# Mutating a nanobody against a Sphingomonas DUF2314 protein

The target is a DUF2314 domain-containing protein from an unclassified Sphingomonas; the sequence used may be just one domain of it. The site combines a loop with a stretch of strands bearing aromatic and charged side chains.

Target sequence: MEAVNWSLDDGEELAALYPKTFLIAPRETRVRLEPGEYAKAIFRFPSAQHENGEAVERMWLIVHSNDNGRYIGRLANEPASKPDDLRLAHGAWIEFEARHIINWENASEESRAAVENPDADFWTGV

Starting nanobody: QVQLVESGGGLVQAGGSLRLSCAASGSNVSRDDMGWYRQAPGKQRELVAAIYSLVYLNYADSVKGRFTLSRDNAKNTVYLQMNSLKPEDTAVYYCNVDKPKSYWGQGTQVTVSS

Folding the sequences together gives this model.
Amino acid sequence: MEAVNWSLDDGEELAALYPKTFLIAPRETRVRLEPGEYAKAIFRFPSAQHENGEAVERMWLIVHSNDNGRYIGRLANEPASKPDDLRLAHGAWIEFEARHIINWENASEESRAAVENPDADFWTGV
Amino acid sequence: QVQLVESGGGLVQAGGSLRLSCAASGSNVSRDDMGWYRQAPGKQRELVAAIYSLVYLNYADSVKGRFTLSRDNAKNTVYLQMNSLKPEDTAVYYCNVDKPKSYWGQGTQVTVSS
Repeated sequence: MEAVNWSLDDGEELAALYPKTFLIAPRETRVRLEPGEYAKAIFRFPSAQHENGEAVERMWLIVHSNDNGRYIGRLANEPASKPDDLRLAHGAWIEFEARHIINWENASEESRAAVENPDADFWTGV
Repeated sequence: QVQLVESGGGLVQAGGSLRLSCAASGSNVSRDDMGWYRQAPGKQRELVAAIYSLVYLNYADSVKGRFTLSRDNAKNTVYLQMNSLKPEDTAVYYCNVDKPKSYWGQGTQVTVSS
């Protein structure tokens, strides 16, 4: 995979810096997400739409694999700001870790189907 | 299925107060990221106040110190206490739950007369 120009904020670091105002689930929960479950992360990416050239967006991922808290997932949102790097789009494959997860959700019928079929309407029906 | 019902809007004189309520079903206000947005005629919808995860509160600069977001977990309800209202606060106010599929209420009108 080619290098990307976006990053994910470290939610564990943020929780440590702001312990009264930035709370996340226990690490034990964040390392045990299963395929089809959702993870929310803070994406930081270059975007010409912003005066400072950078967008920061909280976006959802559908988990596709979990290797002891090292995840591969697919972006389940379309960025609200246009990224300079168009590879950051709905359906993009994203590597992330438990430390990046700021929220999570149980799997749905839609997300389970989306994991099983890379051509599911969820990914292609934009 | 998530459903959100806003209430508490109305007409109020400048300097007055209103409390908006958002009753949720199919979501858990103690866990879900929730917020209030507003849209004035001819303007884009903008964030007013949000509560993330558990306790993180984020307010738009224009309402900071005047509006207070809170929640009642037993009633599965989020509130927006709006004090020192100004005519520029006039808008339709929408409740939002930020799940993988965003959910919105139908909105409640707030009108602040000078």

Residues are numbered sequentially along each chain, not by an antibody scheme. All structures and binding changes here are computed, not measured.

At the start, the binder's CDR2 lies against target Thr21 and Leu23 in the loop and Arg58 on a strand. CDR1 and CDR3 face the target's strand residues Tyr38, Lys40, Trp60, Trp104 and Glu105. Each design is compared with the reference, the best design up to that point. Mutated positions always belong to the binder.

## Tyr56Glu

Tyr56, in CDR2, packs against target Thr21. With glutamate here, the nanobody is predicted to bind more tightly. Glu56 forms a salt bridge with target Arg58, and this charge pairing is probably worth more than the ring's contact with the loop. This design becomes the reference.

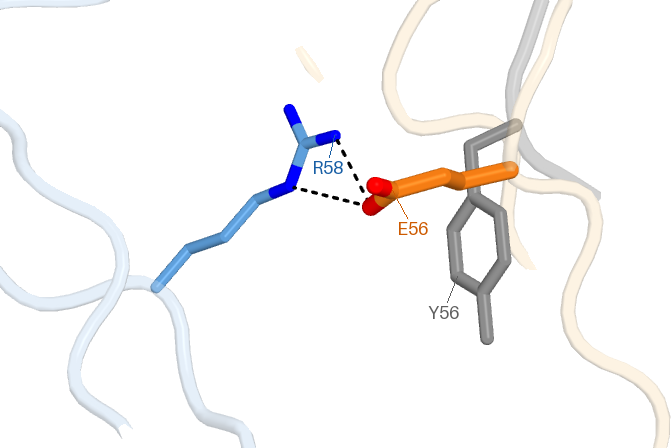
Tyr56Glu near target Arg58, with the old binder laid onto the new pose; in close-ups the old side chain is gray, the new one orange and target residues blue. Here and below, any dashes link polar atoms that lie close in one sampled model; only those that persist from model to model count as bonds in the text.

## Leu54Ile, Asp98Phe and Pro100Tyr

Leu54, in CDR2, has no steady target contact in the reference. In CDR3, Asp98 pairs with target Lys40, and Pro100 rests against target Tyr38, Trp60 and Glu105. Predicted affinity decreases sharply, and the complex cannot be modelled reliably. Losing the charge pair or crowding the proline's site could each be responsible.

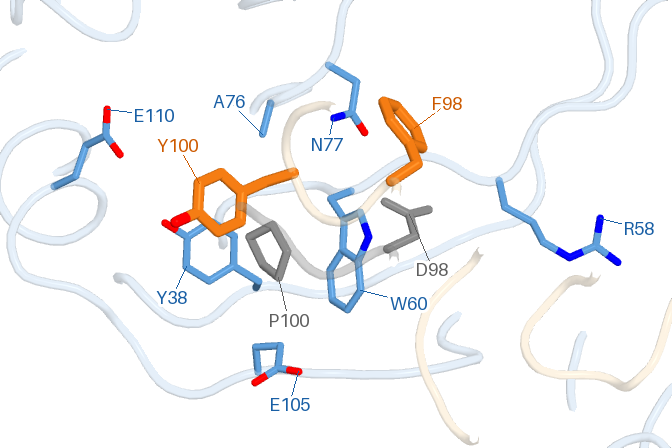
Pro100Tyr and Asp98Phe, with target residues including Tyr38, Arg58, Trp60 and Glu105.

## Arg31Gln, Asp98Val and Pro100Ala

Arg31, in CDR1, hydrogen-bonds to the backbone of target Trp104 and forms a salt bridge with Glu105. It changes here along with Asp98 and Pro100. The combination is computed to be strongly unfavorable, and the binder's placement is uncertain. Salt bridges and the proline ring go together, so their contributions cannot be separated.

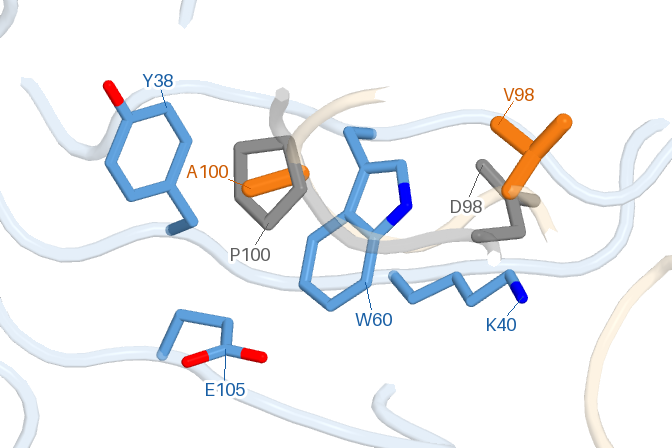
Pro100Ala and Asp98Val, with target Tyr38, Lys40, Trp60 and Glu105.

## Pro100Ser

Now Pro100 alone changes, at its seat against target Tyr38, Trp60 and Glu105. The serine variant is predicted to bind far more weakly, with no dependable pose. A small polar side chain is probably a poor partner for aromatic rings, and it also frees a backbone that proline restrains. The Pro100 mutations might therefore be enough to explain the preceding combinations.

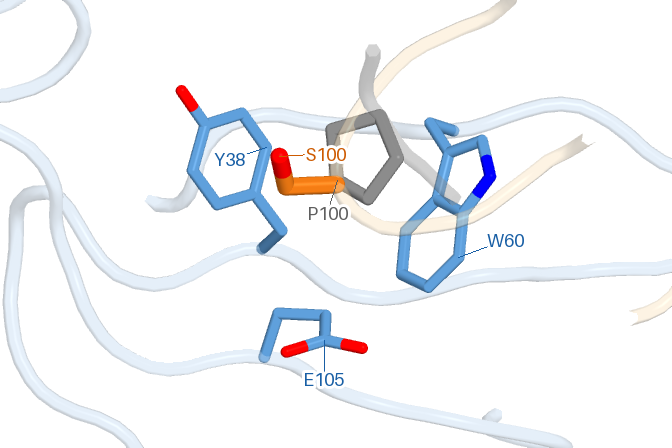
Pro100Ser, with target Tyr38, Trp60 and Glu105.

## Pro100Trp

Tryptophan puts a large ring system where proline meets target Tyr38 and Trp60. This is predicted to be damaging, though less so than serine. The pose is too uncertain to read contacts from, but more nonpolar surface does not seem to make up for proline's compact shape.

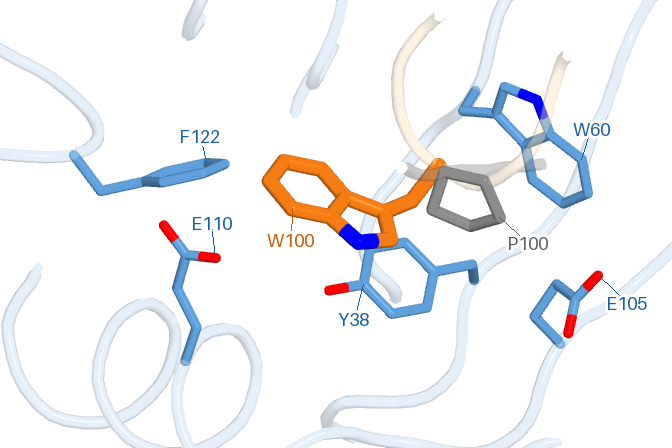
Pro100Trp, with target residues including Tyr38, Trp60 and Glu105.

## Tyr52Leu

Tyr52, in CDR2, packs against target Arg58. Leucine is predicted to be tolerated, with no clear gain or loss. It packs on the same arginine, suggesting that nonpolar contact is sufficient and an aromatic ring is optional. The reference keeps its tyrosine.

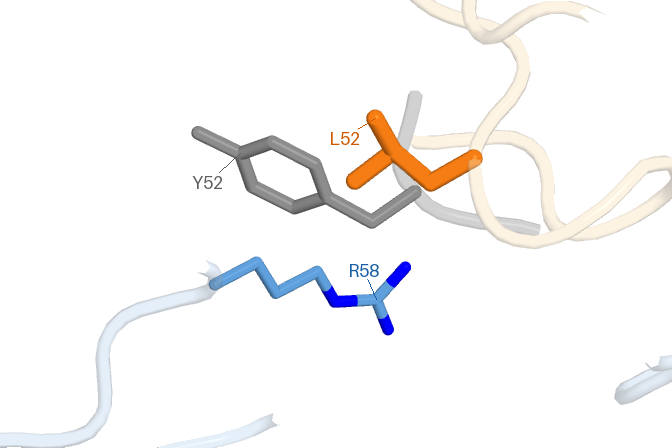
Tyr52Leu beside target Arg58.

## Tyr52Phe

This mutation removes only the hydroxyl from the ring lying on target Arg58. Predicted affinity is essentially unchanged. Phe52 keeps the contact, so the hydroxyl appears to add little, consistent with the leucine result. Tyr52 again stays.

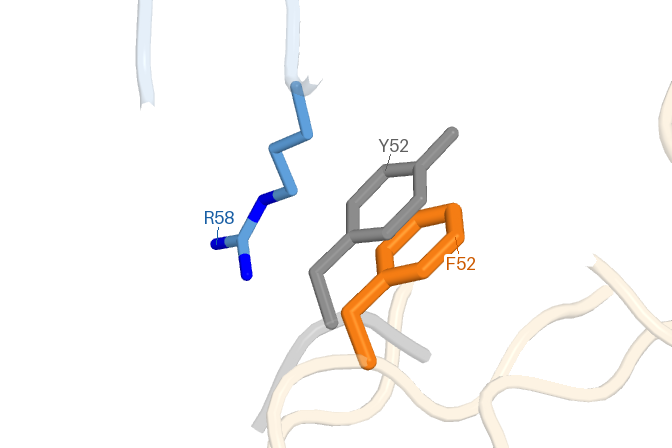
Tyr52Phe beside target Arg58.

## Leu54Glu, Asp98Gly and Pro100Lys

Leu54 has no regular partner, Asp98 pairs with target Lys40, and Pro100 sits on the aromatic patch. Their joint replacement is computed to be highly unfavorable and yields no trustworthy pose. Losing the proline may suffice, although removing an acid and adding a lysine near target Lys40 could also contribute.

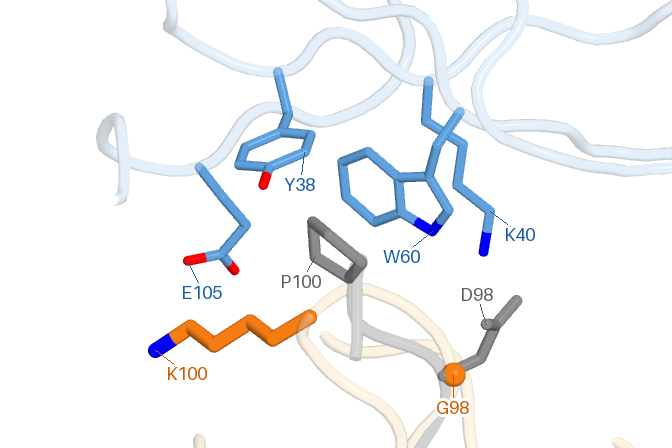
Pro100Lys and Asp98Gly laid onto the earlier design's pose, with target Tyr38, Lys40, Trp60 and Glu105.

## Asp32Arg, Tyr52His and Leu54Phe

Asp32, in CDR1, lies close to the like charge of target Glu105. Tyr52 contacts target Arg58, while Leu54 lacks a steady contact. Predicted affinity decreases steeply, and no convincing complex emerges. Reversing the charge at position 32 might seem helpful on electrostatic grounds, but any benefit is hidden, and none of these mutations can be singled out as the cause.

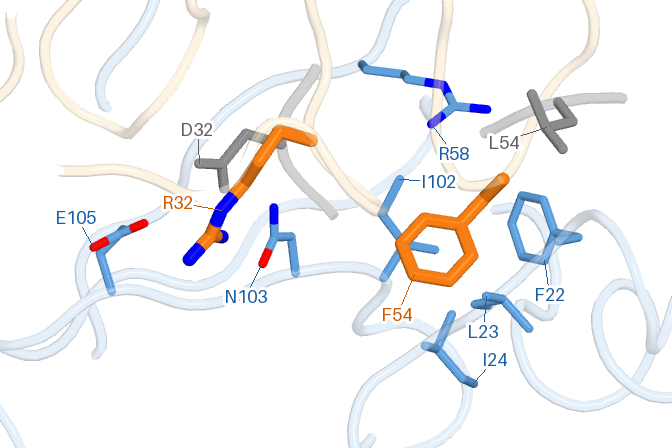
Leu54Phe and Asp32Arg laid onto the earlier design's pose, with target residues including Phe22, Leu23, Arg58 and Glu105.

## Ser53Pro, Leu54Gly and Glu56Met

These all fall in CDR2. Ser53 only grazes target Thr21, Phe22 and Leu23, Leu54 has no steady contact, and Glu56 holds the salt bridge to target Arg58. The set is predicted to be advantageous and becomes the reference.

Pro53 now makes a backbone-to-backbone hydrogen bond with target Leu23. Met56 makes one with target Thr21 and packs on Phe22, while Gly54 just brushes the loop. In CDR1, Arg31 gains a backbone hydrogen bond to target Asn103. Proline and glycine probably reshape CDR2 so that its main chain can pair with the target loop, outweighing the lost salt bridge, though no single mutation can take the credit.

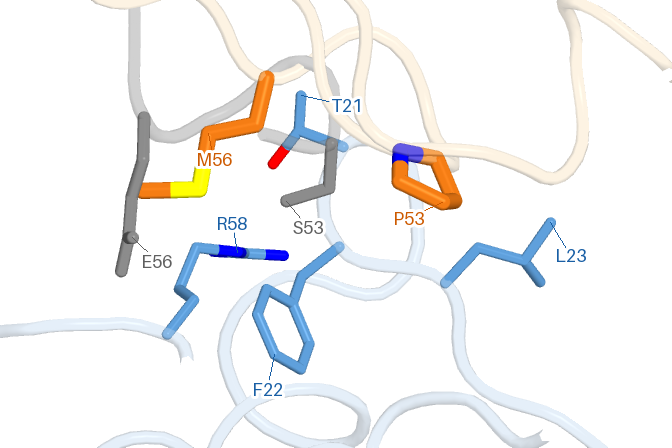
Ser53Pro and Glu56Met, with target Thr21, Phe22, Leu23 and Arg58.

## Val55Gly

Val55, in the same stretch, packs on target Thr21. With its side chain removed, predicted affinity increases greatly, and this design becomes the reference. Gly55 forms a backbone-to-backbone hydrogen bond with Thr21, and neighboring Met56 gains packing on target Tyr18 and Thr21. The branched valine likely held the loops apart or restricted the turn, whereas glycine lets CDR2 settle closer.

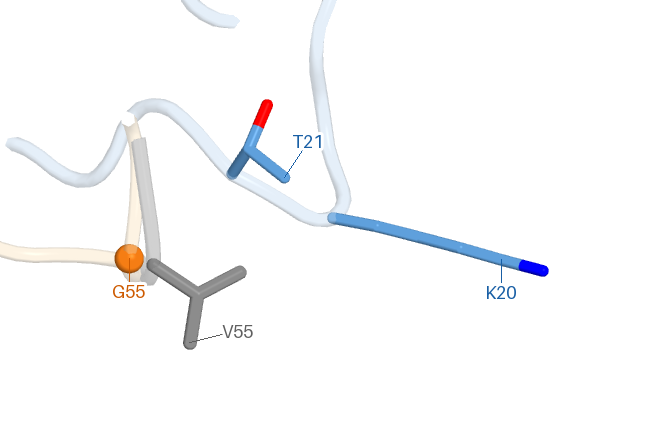
Val55Gly, with target Lys20 and Thr21.

## Pro100Ile

In the new reference, Pro100 still packs on target Tyr38, Trp60 and Glu105. Isoleucine is predicted to be severely damaging. It touches the same residues, so the contacts do not explain the loss. Taken with serine and tryptophan, it suggests that proline's particular shape or backbone restraint matters more than hydrophobicity.

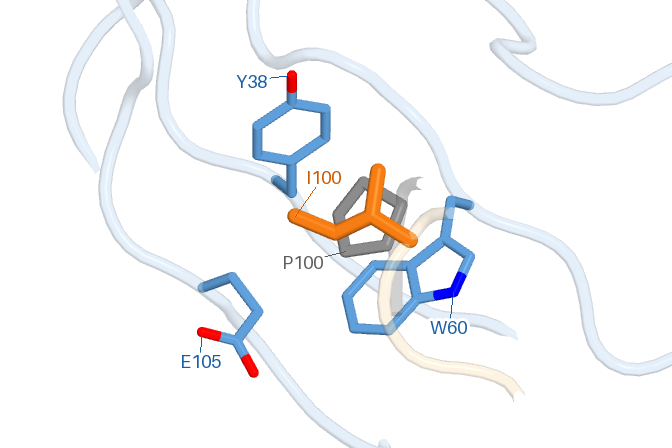
Pro100Ile, with target Tyr38, Trp60 and Glu105.

## Arg31Asp

Arg31 hydrogen-bonds through its backbone to target Asn103, bonds to the backbone of Trp104, and pairs with Glu105. Reversing its charge is computed to be about neutral. Asp31 retains only the backbone bond to Asn103, so the arginine's side-chain interactions seem to bring little net benefit. The reference is unchanged.

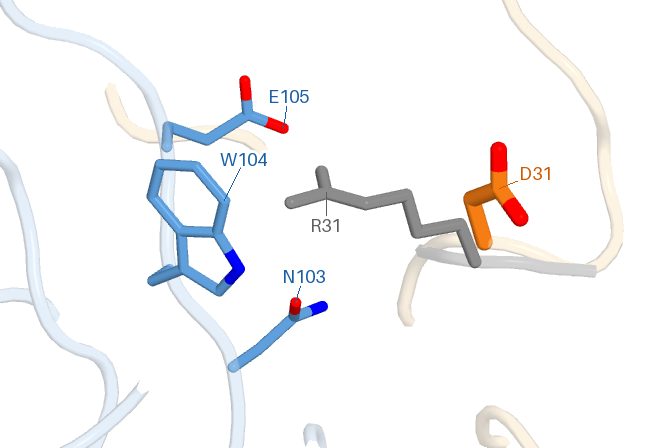
Arg31Asp, with target Asn103, Trp104 and Glu105.

## Tyr52Lys

Lysine replaces the tyrosine packed against target Arg58. This design is predicted to bind much more weakly, and its pose is unreliable. Since neutral leucine and phenylalanine are accepted in the earlier reference, repulsion between the lysine and Arg58 is a plausible cause.

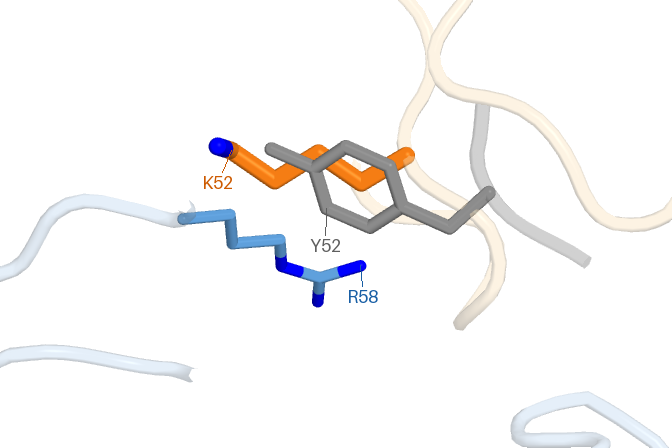
Tyr52Lys beside target Arg58.

## Arg31Ala

Alanine removes the side chain that reaches target Trp104 and Glu105. Predicted affinity stays about the same, and Arg31 is retained. As with aspartate, the backbone bond to target Asn103 survives, supporting the idea that this side chain is dispensable. The bond between binder Gly55 and target Thr21 also disappears without evident cost, so that bond alone probably does not explain the gain from Val55Gly.

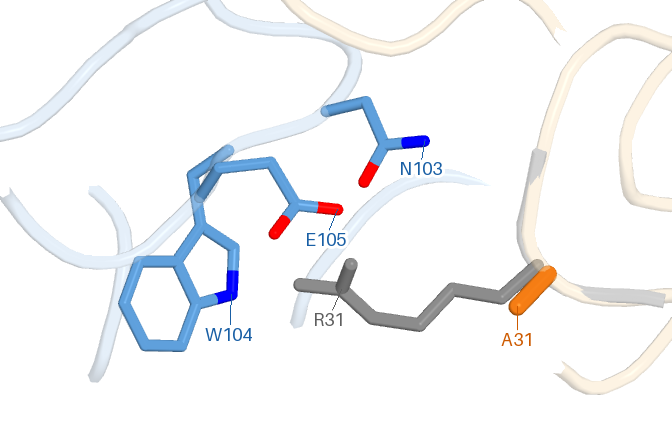
Arg31Ala, with target Asn103, Trp104 and Glu105.

## Met56Ile

Met56 packs on target Tyr18, Thr21 and Phe22, and its backbone bonds to that of Thr21. The change to isoleucine is computed to be unfavorable. Ile56 keeps both interactions with Thr21 but loses Tyr18 and Phe22, probably because a shorter, branched side chain cannot reach the rings. New contacts from binder Asp33 and Asp98 to target Lys40 do not compensate, and Met56 stays.

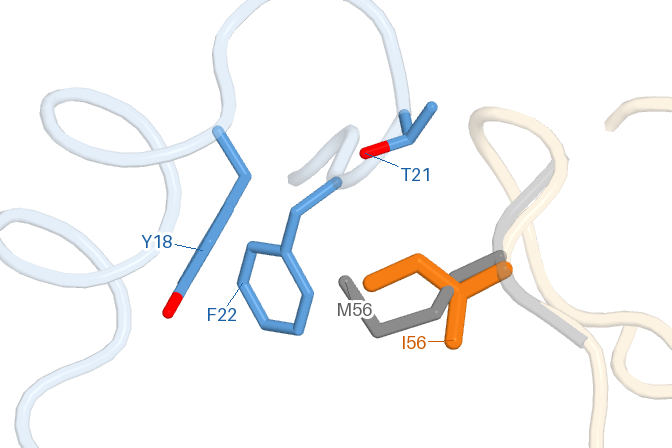
Met56Ile, with target Tyr18, Thr21 and Phe22.

## The final design

The best design overall is the reference established by Val55Gly. Relative to the start it carries Ser53Pro, Leu54Gly, Val55Gly and Tyr56Met, all in CDR2. It is predicted to bind far more tightly, with a confidently modelled interface.

Final sequence: QVQLVESGGGLVQAGGSLRLSCAASGSNVSRDDMGWYRQAPGKQRELVAAIYPGGMLNYADSVKGRFTLSRDNAKNTVYLQMNSLKPEDTAVYYCNVDKPKSYWGQGTQVTVSS

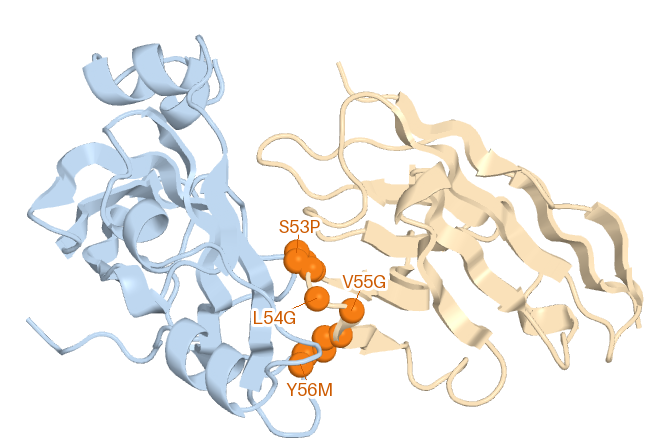
The final complex, with the target pale blue, the binder pale orange and side chains that differ from the start as orange spheres.

## What this target wants from a binder

At the target loop, the predictions favor close main-chain pairing with Thr21 and Leu23, achieved here by Pro-Gly-Gly at binder positions 53 to 55. In that setting, they prefer glycine to valine at 55, and a long, flexible methionine at 56 that reaches target Tyr18 and Phe22.

On the strands, they favor proline at binder position 100, against target Tyr38 and Trp60, and an uncharged tyrosine, phenylalanine or leucine at 52, against target Arg58. Binder position 31 accepts quite different side chains while keeping its backbone bond.

The final model also pairs binder Asp33 with target Lys40 and Arg58, binder Asp98 with Lys40, and binder Lys99 with target Glu105; Lys99 additionally makes a backbone hydrogen bond to target Trp60. These complementary charges are reasonable to keep, though none is tested alone. The predictions argue most clearly against replacing Pro100, placing lysine at 52, or using short, branched side chains at 55 and 56.